Designing an antibody Fv against bacterial ribosomal protein bS16

How does one binder satisfy charged side chains, hydrophobic patches and exposed backbone all at once? This site on the small ribosomal subunit protein bS16 sets them close together, and any polar group that a binder covers needs a partner to replace the water it loses.

Target sequence: MAVQIRMKRVGAINRSQWRIVVADVKMPRDGRFIEEIGSYDPLPLDEKFKINKDRLEYWLGQGARLSPSVKSLIKRAAKKTKKLTGAKS

Starting Fv: VH: QVQLVQSGAEVKKPGASVKVSCKGSGYTFDSYGMHWVRQAPGQRLEWIGEILPLYNTPKYNQKFKGRVTLTVDISASTAYMELSSLRSEDTAVYYCARNDSEKMSLIWGQGTLVTVSS VL: DVVMTQSPLSLPVTPGEPASISCRSSQSLLMKYLGNSLNWYLQKPGQSPQLLIYGGSNRASGVPDRFSGSGSGTDFTLKISRVEAEDVGVYYCMQGIELPHTFGQGTKVEIK

Predicted structure:
């Protein structure tokens, strides 16, 4: 059974928000999932992205695949942290 | 088609270090973790650790913590395992292995024999 | 660590006869929604391990149907209905549910 880490759409009809979930690849994007490991709210100016690092690493170590959107979010978050750290000296 | 090609056999003296490379091809390198496993002659397979290329985040079997370092070079699609302070009991075949996400199992490299002798 | 225990450790067989290998784990390998995190590998002489069975009971691609896996939770069995000369080697069970991943001691199958 192939497992993917992807976004599941939630929120009100006119205000999309996302849960970052581990799910069977065959399940619909917004269907059942194995575990919720984070959230993403694109609306705030500074994008609200939260992810449980320990659970992310567990599932990646099991062979779960990252969806392109989750992979992009993780890379952007890593860059943002790196810039803030590097700018403060 | 996924392939993992490891560097060649090594002969080392006790106290030295060894660095084994594992080049991945046929897949998106930073999307999968890389595991390392060894097998001493006549012994069971032993998990050394894993590294997640996206975060460059290693996890180690505590048995090897302090002597093993796992790294990646994403641009070269290559993972590395370095084992320091070598002892004769570190003589083994060292394998890299990537997850097979469809089977929740491992896809193995060809192995690298490391011989530690005085 | 999850302890994996195989039995027997040595299994001489006559070609054409059945073989059975037991694997027991110190904790359940059953994953919610995903089944058992238990794989069987065959390591033929001089080769890297080859996947035979994944998820406790699923044959990997290209594996003959004389190989079958069964069991769940803590007790697993690999069966070979009729052993052939090409089946010699060391068989390992592996758990992937927790780090460190761990292997059984191996069962050496050899022709009598």
């Amino acid at each position: 059974m192939a497992v993917q880490i992807r976004m599941k759409r939630v929120g009100a009809i006119n205000r999309s928000q996302w849960r970052i979930v581990v799910a069977d690849v065959k399940m619909p994007r917004d269907g059942r999932f194995i575990e919720e490991i984070g959230s993403y709210d694109p609306l705030p100016l500074d994008e609200k992205f939260k992810i449980n690092k320990d659970r992310l690493e567990y599932w990646l170590g099991q062979g779960a695949r990252l969806s392109p959107s989750v992979k992009s979010l993780i890379k952007r978050a890593a860059k943002k942290t790196k810039k803030l750290t590097g700018a403060k000296s | 088609q996924v392939q993992l090609v490891q560097s060649g056999a090594e002969v080392k003296k006790p106290g030295a270090s060894v660095k084994v490379s594992c080049k991945g091809s046929g897949y998106t390198f930073d999307s999968y973790g890389m595991h390392w496993v060894r097998q001493a002659p006549g012994q069971r397979l032993e998990w050394i650790g894993e590294i997640l290329p996206l975060y460059n985040t290693p996890k180690y079997n505590q048995k090897f913590k302090g002597r093993v370092t796992l790294t990646v070079d994403i641009s070269a699609s290559t993972a590395y395992m370095e084992l320091s302070s070598l002892r004769s009991e570190d003589t083994a075949v060292y394998y890299c292995a990537r997850n097979d996400s469809e089977k929740m199992s491992l896809i193995w490299g060809q192995g690298t024999l490391v011989t530690v002798s005085s | 660590d999850v302890v994996m225990t195989q039995s027997p450790l040595s299994l001489p067989v006559t070609p054409g006869e059945p073989a059975s290998i037991s694997c027991r784990s110190s904790q359940s390998l059953l994953m919610k929604y995903l089944g058992n995190s238990l794989n069987w590998y065959l390591q033929k002489p001089g080769q890297s391990p080859q996947l035979l069975i994944y998820g406790g009971s699923n044959r990997a691609s290209g594996v003959p149907d004389r190989f079958s896996g069964s069991g769940s939770g803590t007790d697993f069995t690999l069966k070979i209905s009729r052993v052939e000369a090409e089946d010699v080697g060391v068989y390992y069970c592996m758990q992937g549910i927790e780090l460190p991943h761990t292997f059984g001691q191996g069962t050496k199958v050899e022709i009598k």

All structures and binding effects here are computed, and only experiments could confirm them. Numbering is sequential along each chain. Binder residues are marked heavy or light, and unmarked residues belong to the target. Each mutant is made from the running best and compared with it.

1. Heavy S31 hydrogen-bonds to K71. If we make heavy S31D, do we lose affinity? Prediction: No, we gain it, and this becomes the running best. The aspartate forms salt bridges with R65 and K71, so a negative charge probably suits this basic patch better than a neutral hydroxyl.

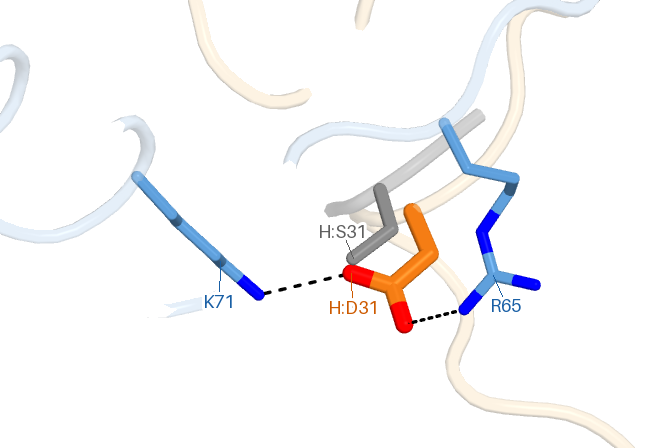
Heavy S31D beside R65 and K71, with the old side chain gray, the new one orange and target residues blue. These views use one predicted model apiece and draw its polar contacts as dashes; the description keeps to bonds found in a majority of the models.

2. Heavy Y32 lies against R65 and hydrogen-bonds to it, while light Y33 rests on R32 and I34. Should I expect heavy Y32F/light Y33H to boost binding? Prediction: No, expect about the same, so the running best stays. Phenylalanine still touches R65 and histidine still touches I34, suggesting that neither tyrosine hydroxyl is essential.

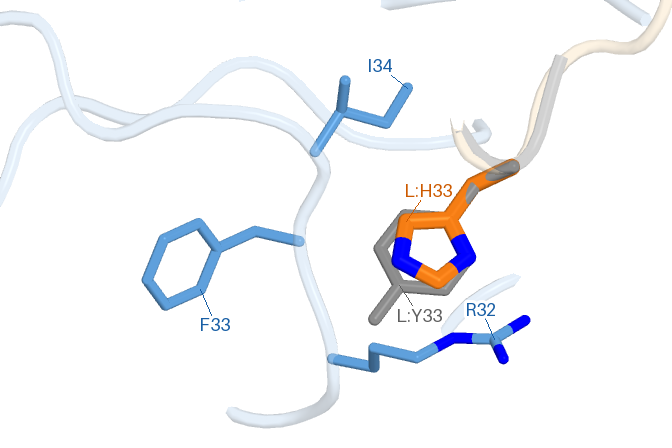
Light Y33H with R32, F33 and I34.

3. Heavy E102 makes a backbone-to-backbone hydrogen bond with M1. Say we engineer in heavy E102I: gain, loss, or no real change in binding? Prediction: A large loss. Isoleucine only grazes M1 and A2, and heavy Y55 leaves E57. Because the lost hydrogen bond involves backbone alone, the effect may be indirect, with a branched, uncharged side chain shifting the loop.

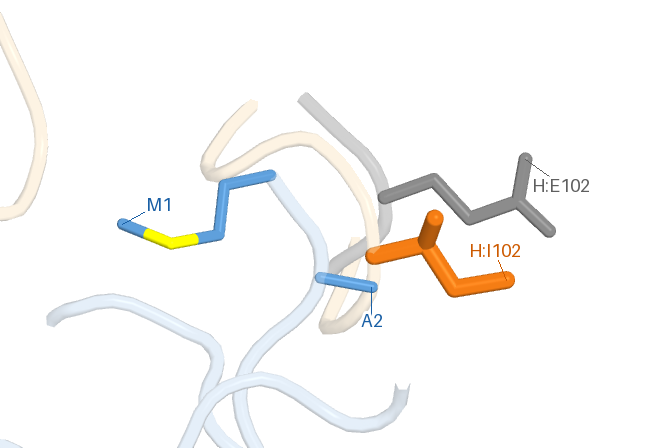
Heavy E102I with M1 and A2.

4. Heavy L52 touches E57 and L60, and heavy S101 touches G63 and R65. If we make heavy L52F/heavy S101G, do we lose affinity? Prediction: Yes, affinity falls. Phenylalanine sits on L60 and G61, while glycine makes little contact. Heavy H35 and heavy N99 lose hydrogen bonds to the backbone of G61 and L60 respectively, a plausible cost that either mutation could cause.

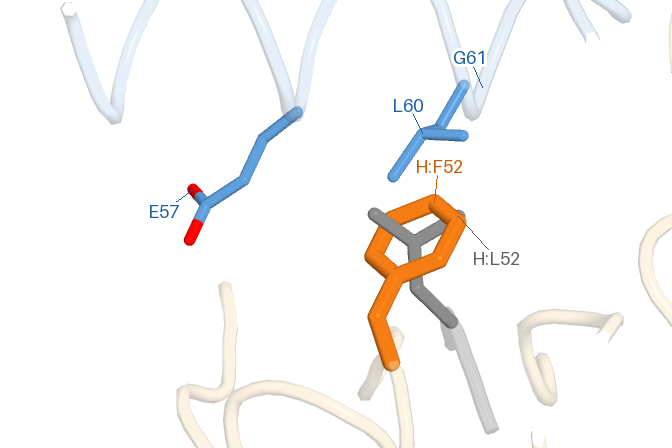
Heavy L52F with E57, L60 and G61.

5. Heavy Y32 holds R65, heavy Y55 covers L56, E57 and I74, heavy E102 bonds to M1, and light Y54 brushes M1. Should I expect heavy Y32K/heavy Y55W/heavy E102D/light Y54V to boost binding? Prediction: No, expect a steep decline. Tryptophan spreads over K53, L56, I74 and A78, and aspartate pairs with R65, but lysine and valine find no lasting partner. The new contacts apparently cannot repay those surrendered.

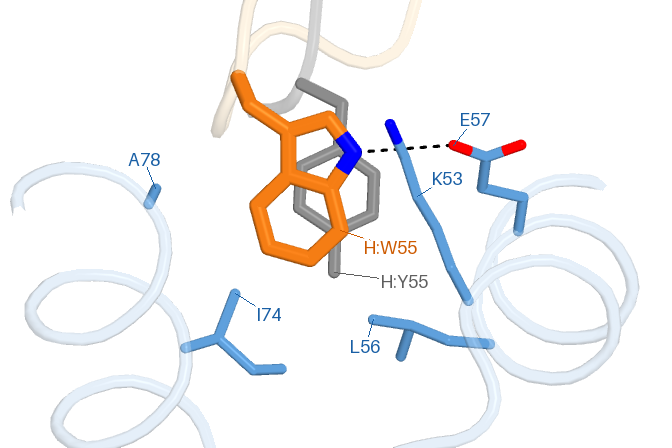
Heavy Y55W with K53, L56, E57, I74 and A78.

6. Heavy S101 meets G63 and R65, heavy E102 bonds to M1, light Y33 covers R32 and I34, and the light G96 backbone bonds to Q62. Say we introduce heavy S101D/heavy E102Y/light Y33E/light G96L: gain, loss, or no real change? Prediction: A large loss. Aspartate forms a salt bridge with R65 and leucine keeps the Q62 bond, but glutamate hardly engages and tyrosine trades the M1 bond for contact with A2. Replacing heavy E102 is a likely contributor, given mutant 3.

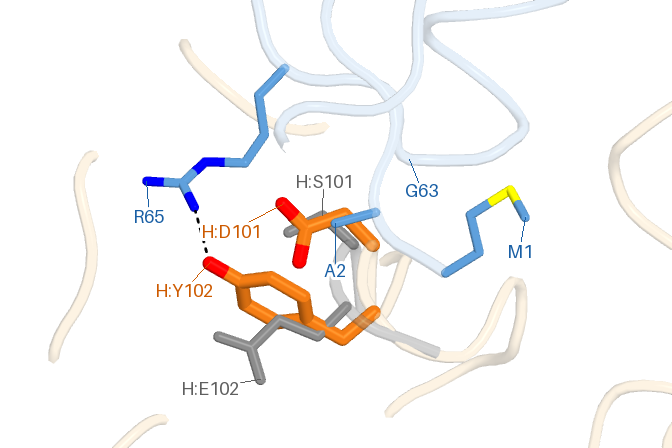
Heavy S101D/heavy E102Y with M1, A2, G63 and R65.

7. Heavy D30 forms a salt bridge with K71, and light Y33 rests on R32 and I34. If we make heavy D30W/light Y33M, do we lose affinity? Prediction: No, affinity is roughly kept, and the running best stays. Tryptophan leans on K75, methionine spans R32, F33 and I34, and light M31 reaches Y58 and W59. Added packing may offset the missing salt bridge.

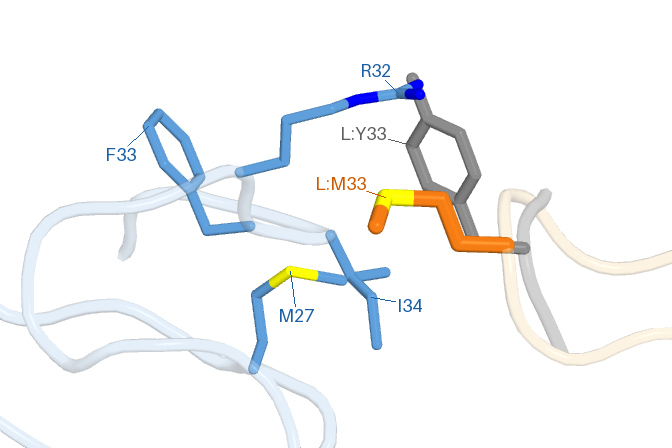
Light Y33M with M27, R32, F33 and I34.

8. Heavy E102 bonds to the M1 backbone, and light Y33 touches R32 and I34. Should I expect heavy E102W/light Y33L to boost binding? Prediction: No, expect a steep decline. This mutant cannot be placed reliably on the target, so contacts offer no explanation, though the result matches the earlier replacements of heavy E102.

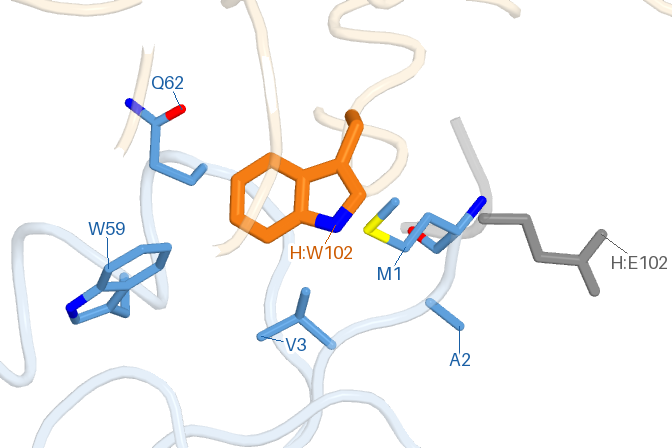
Heavy E102W laid onto the running best's pose, with M1, A2, V3, W59 and Q62.

9. Heavy M104 and light G96 contact Q62, light K32 skims I34, and light L34 nestles among M1, V3, I34 and W59. Say we build heavy M104K/light K32P/light L34V/light G96S: gain, loss, or no real change? Prediction: A large loss. The modelled arrangement is too uncertain to interpret. An added charge, a loop-constraining proline and a shorter hydrophobic side chain are all possible causes.

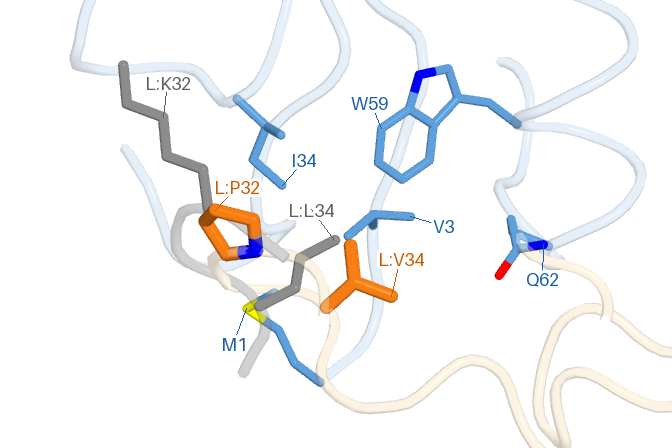
Light K32P/light L34V with M1, V3, I34, W59 and Q62.

10. Heavy Y32 holds R65, while heavy T57 scarcely reaches E57. If we make heavy Y32H/heavy T57A, do we lose affinity? Prediction: No, affinity is about the same, and the running best stays. Histidine lets go of R65 and alanine remains peripheral. Heavy S101 gains a hydrogen bond to the G63 backbone, which may compensate.

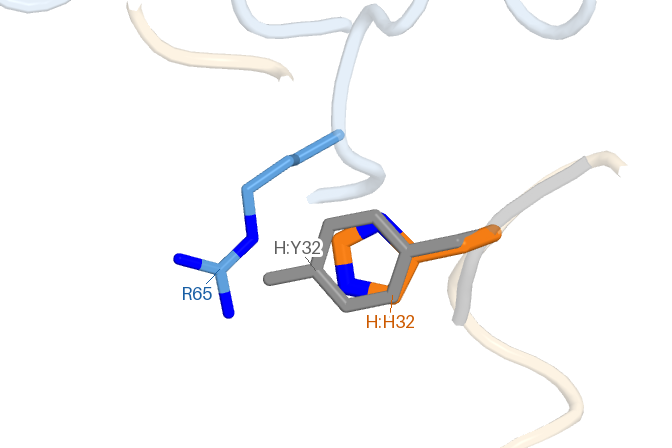
Heavy Y32H with R65.

11. Heavy L52 touches E57 and L60, heavy Y55 covers L56, E57 and I74, light S37 grazes Q62, and the light I97 backbone bonds to Y58. Should I expect heavy L52M/heavy Y55I/light S37R/light I97F to boost binding? Prediction: Yes, a boost is likely, and all four mutations enter the running best. Methionine lies on L60 and G61, isoleucine meets E57, arginine hydrogen-bonds to Q62, and phenylalanine only brushes Y58. Arginine's reach and methionine's flexibility may help, but neither is tested alone.

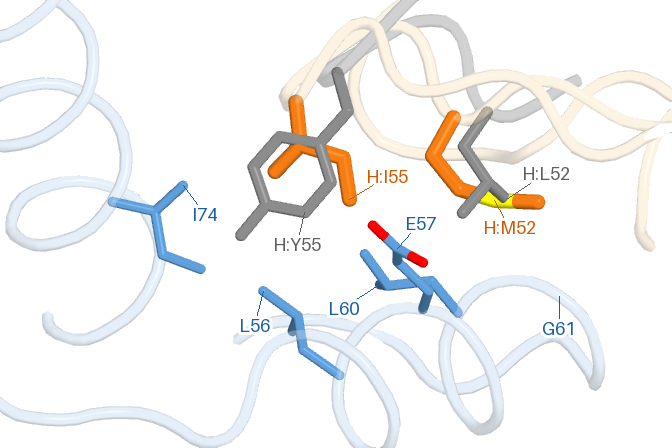
Heavy L52M/heavy Y55I with L56, E57, L60, G61 and I74.

12. Light M31 now rests on Y58, and the light G96 backbone bonds to Q62. Say we engineer in light M31H/light G96S: gain, loss, or no real change? Prediction: Gain, giving a new running best. Histidine hydrogen-bonds to Y58 and lies against W59, serine keeps the Q62 bond, and light R37 adds a bond to the Q62 backbone. A polar ring plausibly suits these aromatic neighbours, and the gains seem to outweigh losing the links from heavy D31 to R65 and heavy H35 to G61.

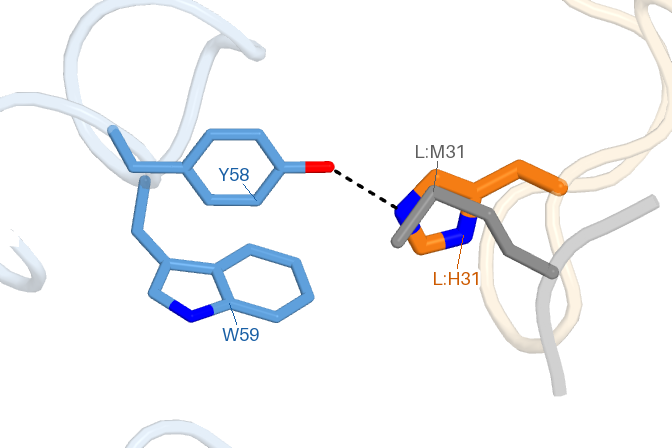
Light M31H with Y58 and W59.

13. Heavy D31 pairs with K71, heavy Y32 holds R65, light L34 touches V3, W59 and Q62, and the light F97 backbone now bonds to Q62. If we make heavy D31W/heavy Y32H/light L34I/light F97Q, do we lose affinity? Prediction: Yes, affinity falls sharply. Tryptophan rests on P68 and K71, histidine disengages, isoleucine retains only W59, and glutamine skims Y58. Weakening contacts on both chains together probably explains the drop.

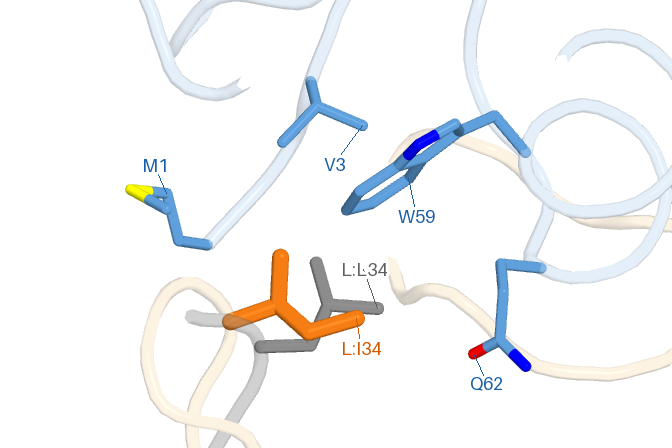
Light L34I with M1, V3, W59 and Q62.

14. Heavy D31 and heavy Y32 engage K71 and R65 respectively, heavy T57 touches E57, and light Y33 touches I34. Should I expect heavy D31R/heavy Y32G/heavy T57S/light Y33R to boost binding? Prediction: No, expect a steep decline. Serine hydrogen-bonds to K53 and E57, but glycine abandons R65. The heavy-chain arginine lies against K71 and the light-chain arginine approaches R32, so repulsion between positive charges likely contributes.

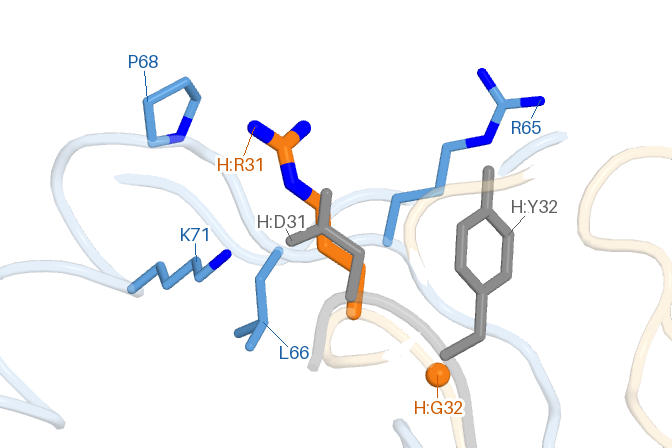
Heavy D31R/heavy Y32G with R65, L66, P68 and K71.

15. Heavy D31 pairs with K71, while heavy E102 now only grazes M1 and A2. Say we introduce heavy D31W/heavy E102Y: gain, loss, or no real change? Prediction: A large loss. Tryptophan touches K71 without balancing its charge, and tyrosine hovers near Q62, G63 and R65. Hydrogen bonds from heavy Y32 to R65, heavy N99 to G61 and heavy S101 to G63 disappear, suggesting that the heavy-chain loops have shifted.

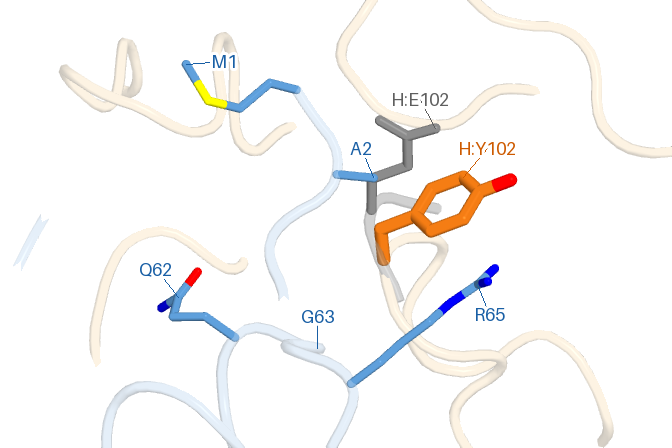
Heavy E102Y with M1, A2, Q62, G63 and R65.

16. Heavy E50 makes only glancing contact with G61. If we make heavy E50D, do we lose affinity? Prediction: Yes, affinity falls. Aspartate's contact is just as faint, and heavy D31 even regains its salt bridge with R65, so the contacts do not explain the result. Glutamate's extra length may matter within the antibody itself.

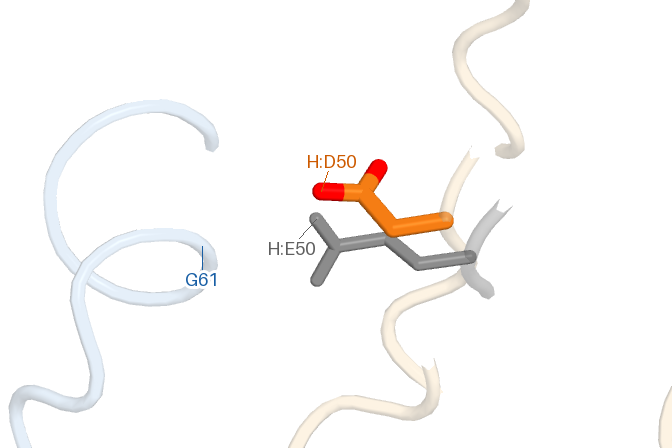
Heavy E50D with G61.

17. Heavy E50 brushes G61, and light R37 hydrogen-bonds to the side chain and backbone of Q62. Should I expect heavy E50H/light R37Y to boost binding? Prediction: No, expect a steep decline. Histidine hardly reaches E57 and G61, tyrosine merely leans on Q62, and light H31 loses Y58 and W59. Disrupting this polar network is a likely cause, though replacing heavy E50 may also cost something.

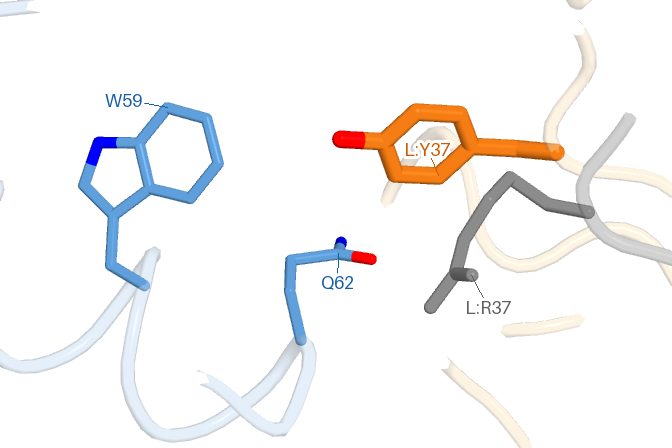
Light R37Y with W59 and Q62.

18. Heavy D30 pairs with K71, and heavy L54 covers K71, I74 and K75. Heavy N99 bonds to the backbone of L60 and G61, and heavy S101 to that of G63. Say we build heavy D30W/heavy L54W/heavy N99L/heavy S101G: gain, loss, or no real change? Prediction: Loss. Heavy W30 takes over K71, I74 and K75, while heavy W54 turns to L60 and L66. Leucine and glycine give up the backbone hydrogen bonds, which aromatic packing apparently cannot replace.

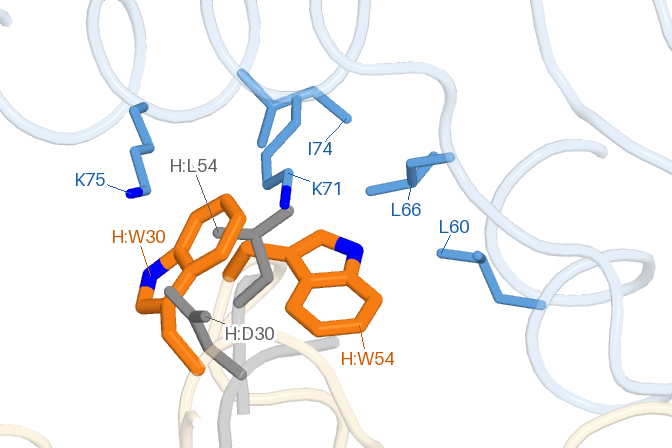
Heavy D30W/heavy L54W with L60, L66, K71, I74 and K75.

The best design in the series is mutant 12, which carries heavy S31D/L52M/Y55I and light M31H/S37R/G96S/I97F. It is predicted to bind far better than the start, with a confidently modelled interface.

Final Fv: VH: QVQLVQSGAEVKKPGASVKVSCKGSGYTFDDYGMHWVRQAPGQRLEWIGEIMPLINTPKYNQKFKGRVTLTVDISASTAYMELSSLRSEDTAVYYCARNDSEKMSLIWGQGTLVTVSS VL: DVVMTQSPLSLPVTPGEPASISCRSSQSLLHKYLGNRLNWYLQKPGQSPQLLIYGGSNRASGVPDRFSGSGSGTDFTLKISRVEAEDVGVYYCMQSFELPHTFGQGTKVEIK

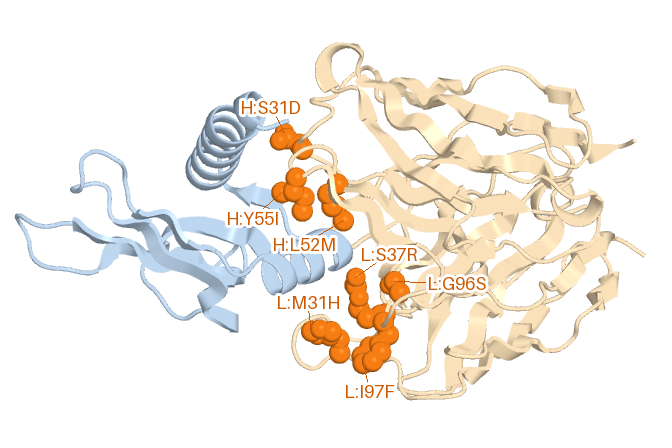
The whole final complex, with the target pale blue, the binder pale orange and side chains that differ from the start as orange spheres.

What does this target want? The predictions favor hydrogen-bonding partners along L60 to G63, where a helix ends and exposes its backbone. Heavy N99, heavy S101 and the long side chain of light R37 supply these, helped by the backbones of light S96 and light F97. They also favor complementary charges, with heavy D31 and heavy D30 facing K71, and heavy K59 facing E57. Around these, the best design puts aliphatic side chains on L60 (heavy M52 and heavy I55), I74 (heavy L54) and V3 and W59 (light L34), with the polar ring of light H31 beside Y58 and W59.

Heavy D30, heavy Y32 and light Y33 tolerate some substitutions. Heavy E50 and heavy E102 are best kept despite their sparse contacts, since a single mutation at either lowers predicted binding. With less certainty, because the mutations come in groups, the predictions argue against placing positive charges near R32, R65 or K71, thinning the contacts of light L34, or trading hydrogen bonds around Q62 for bulk.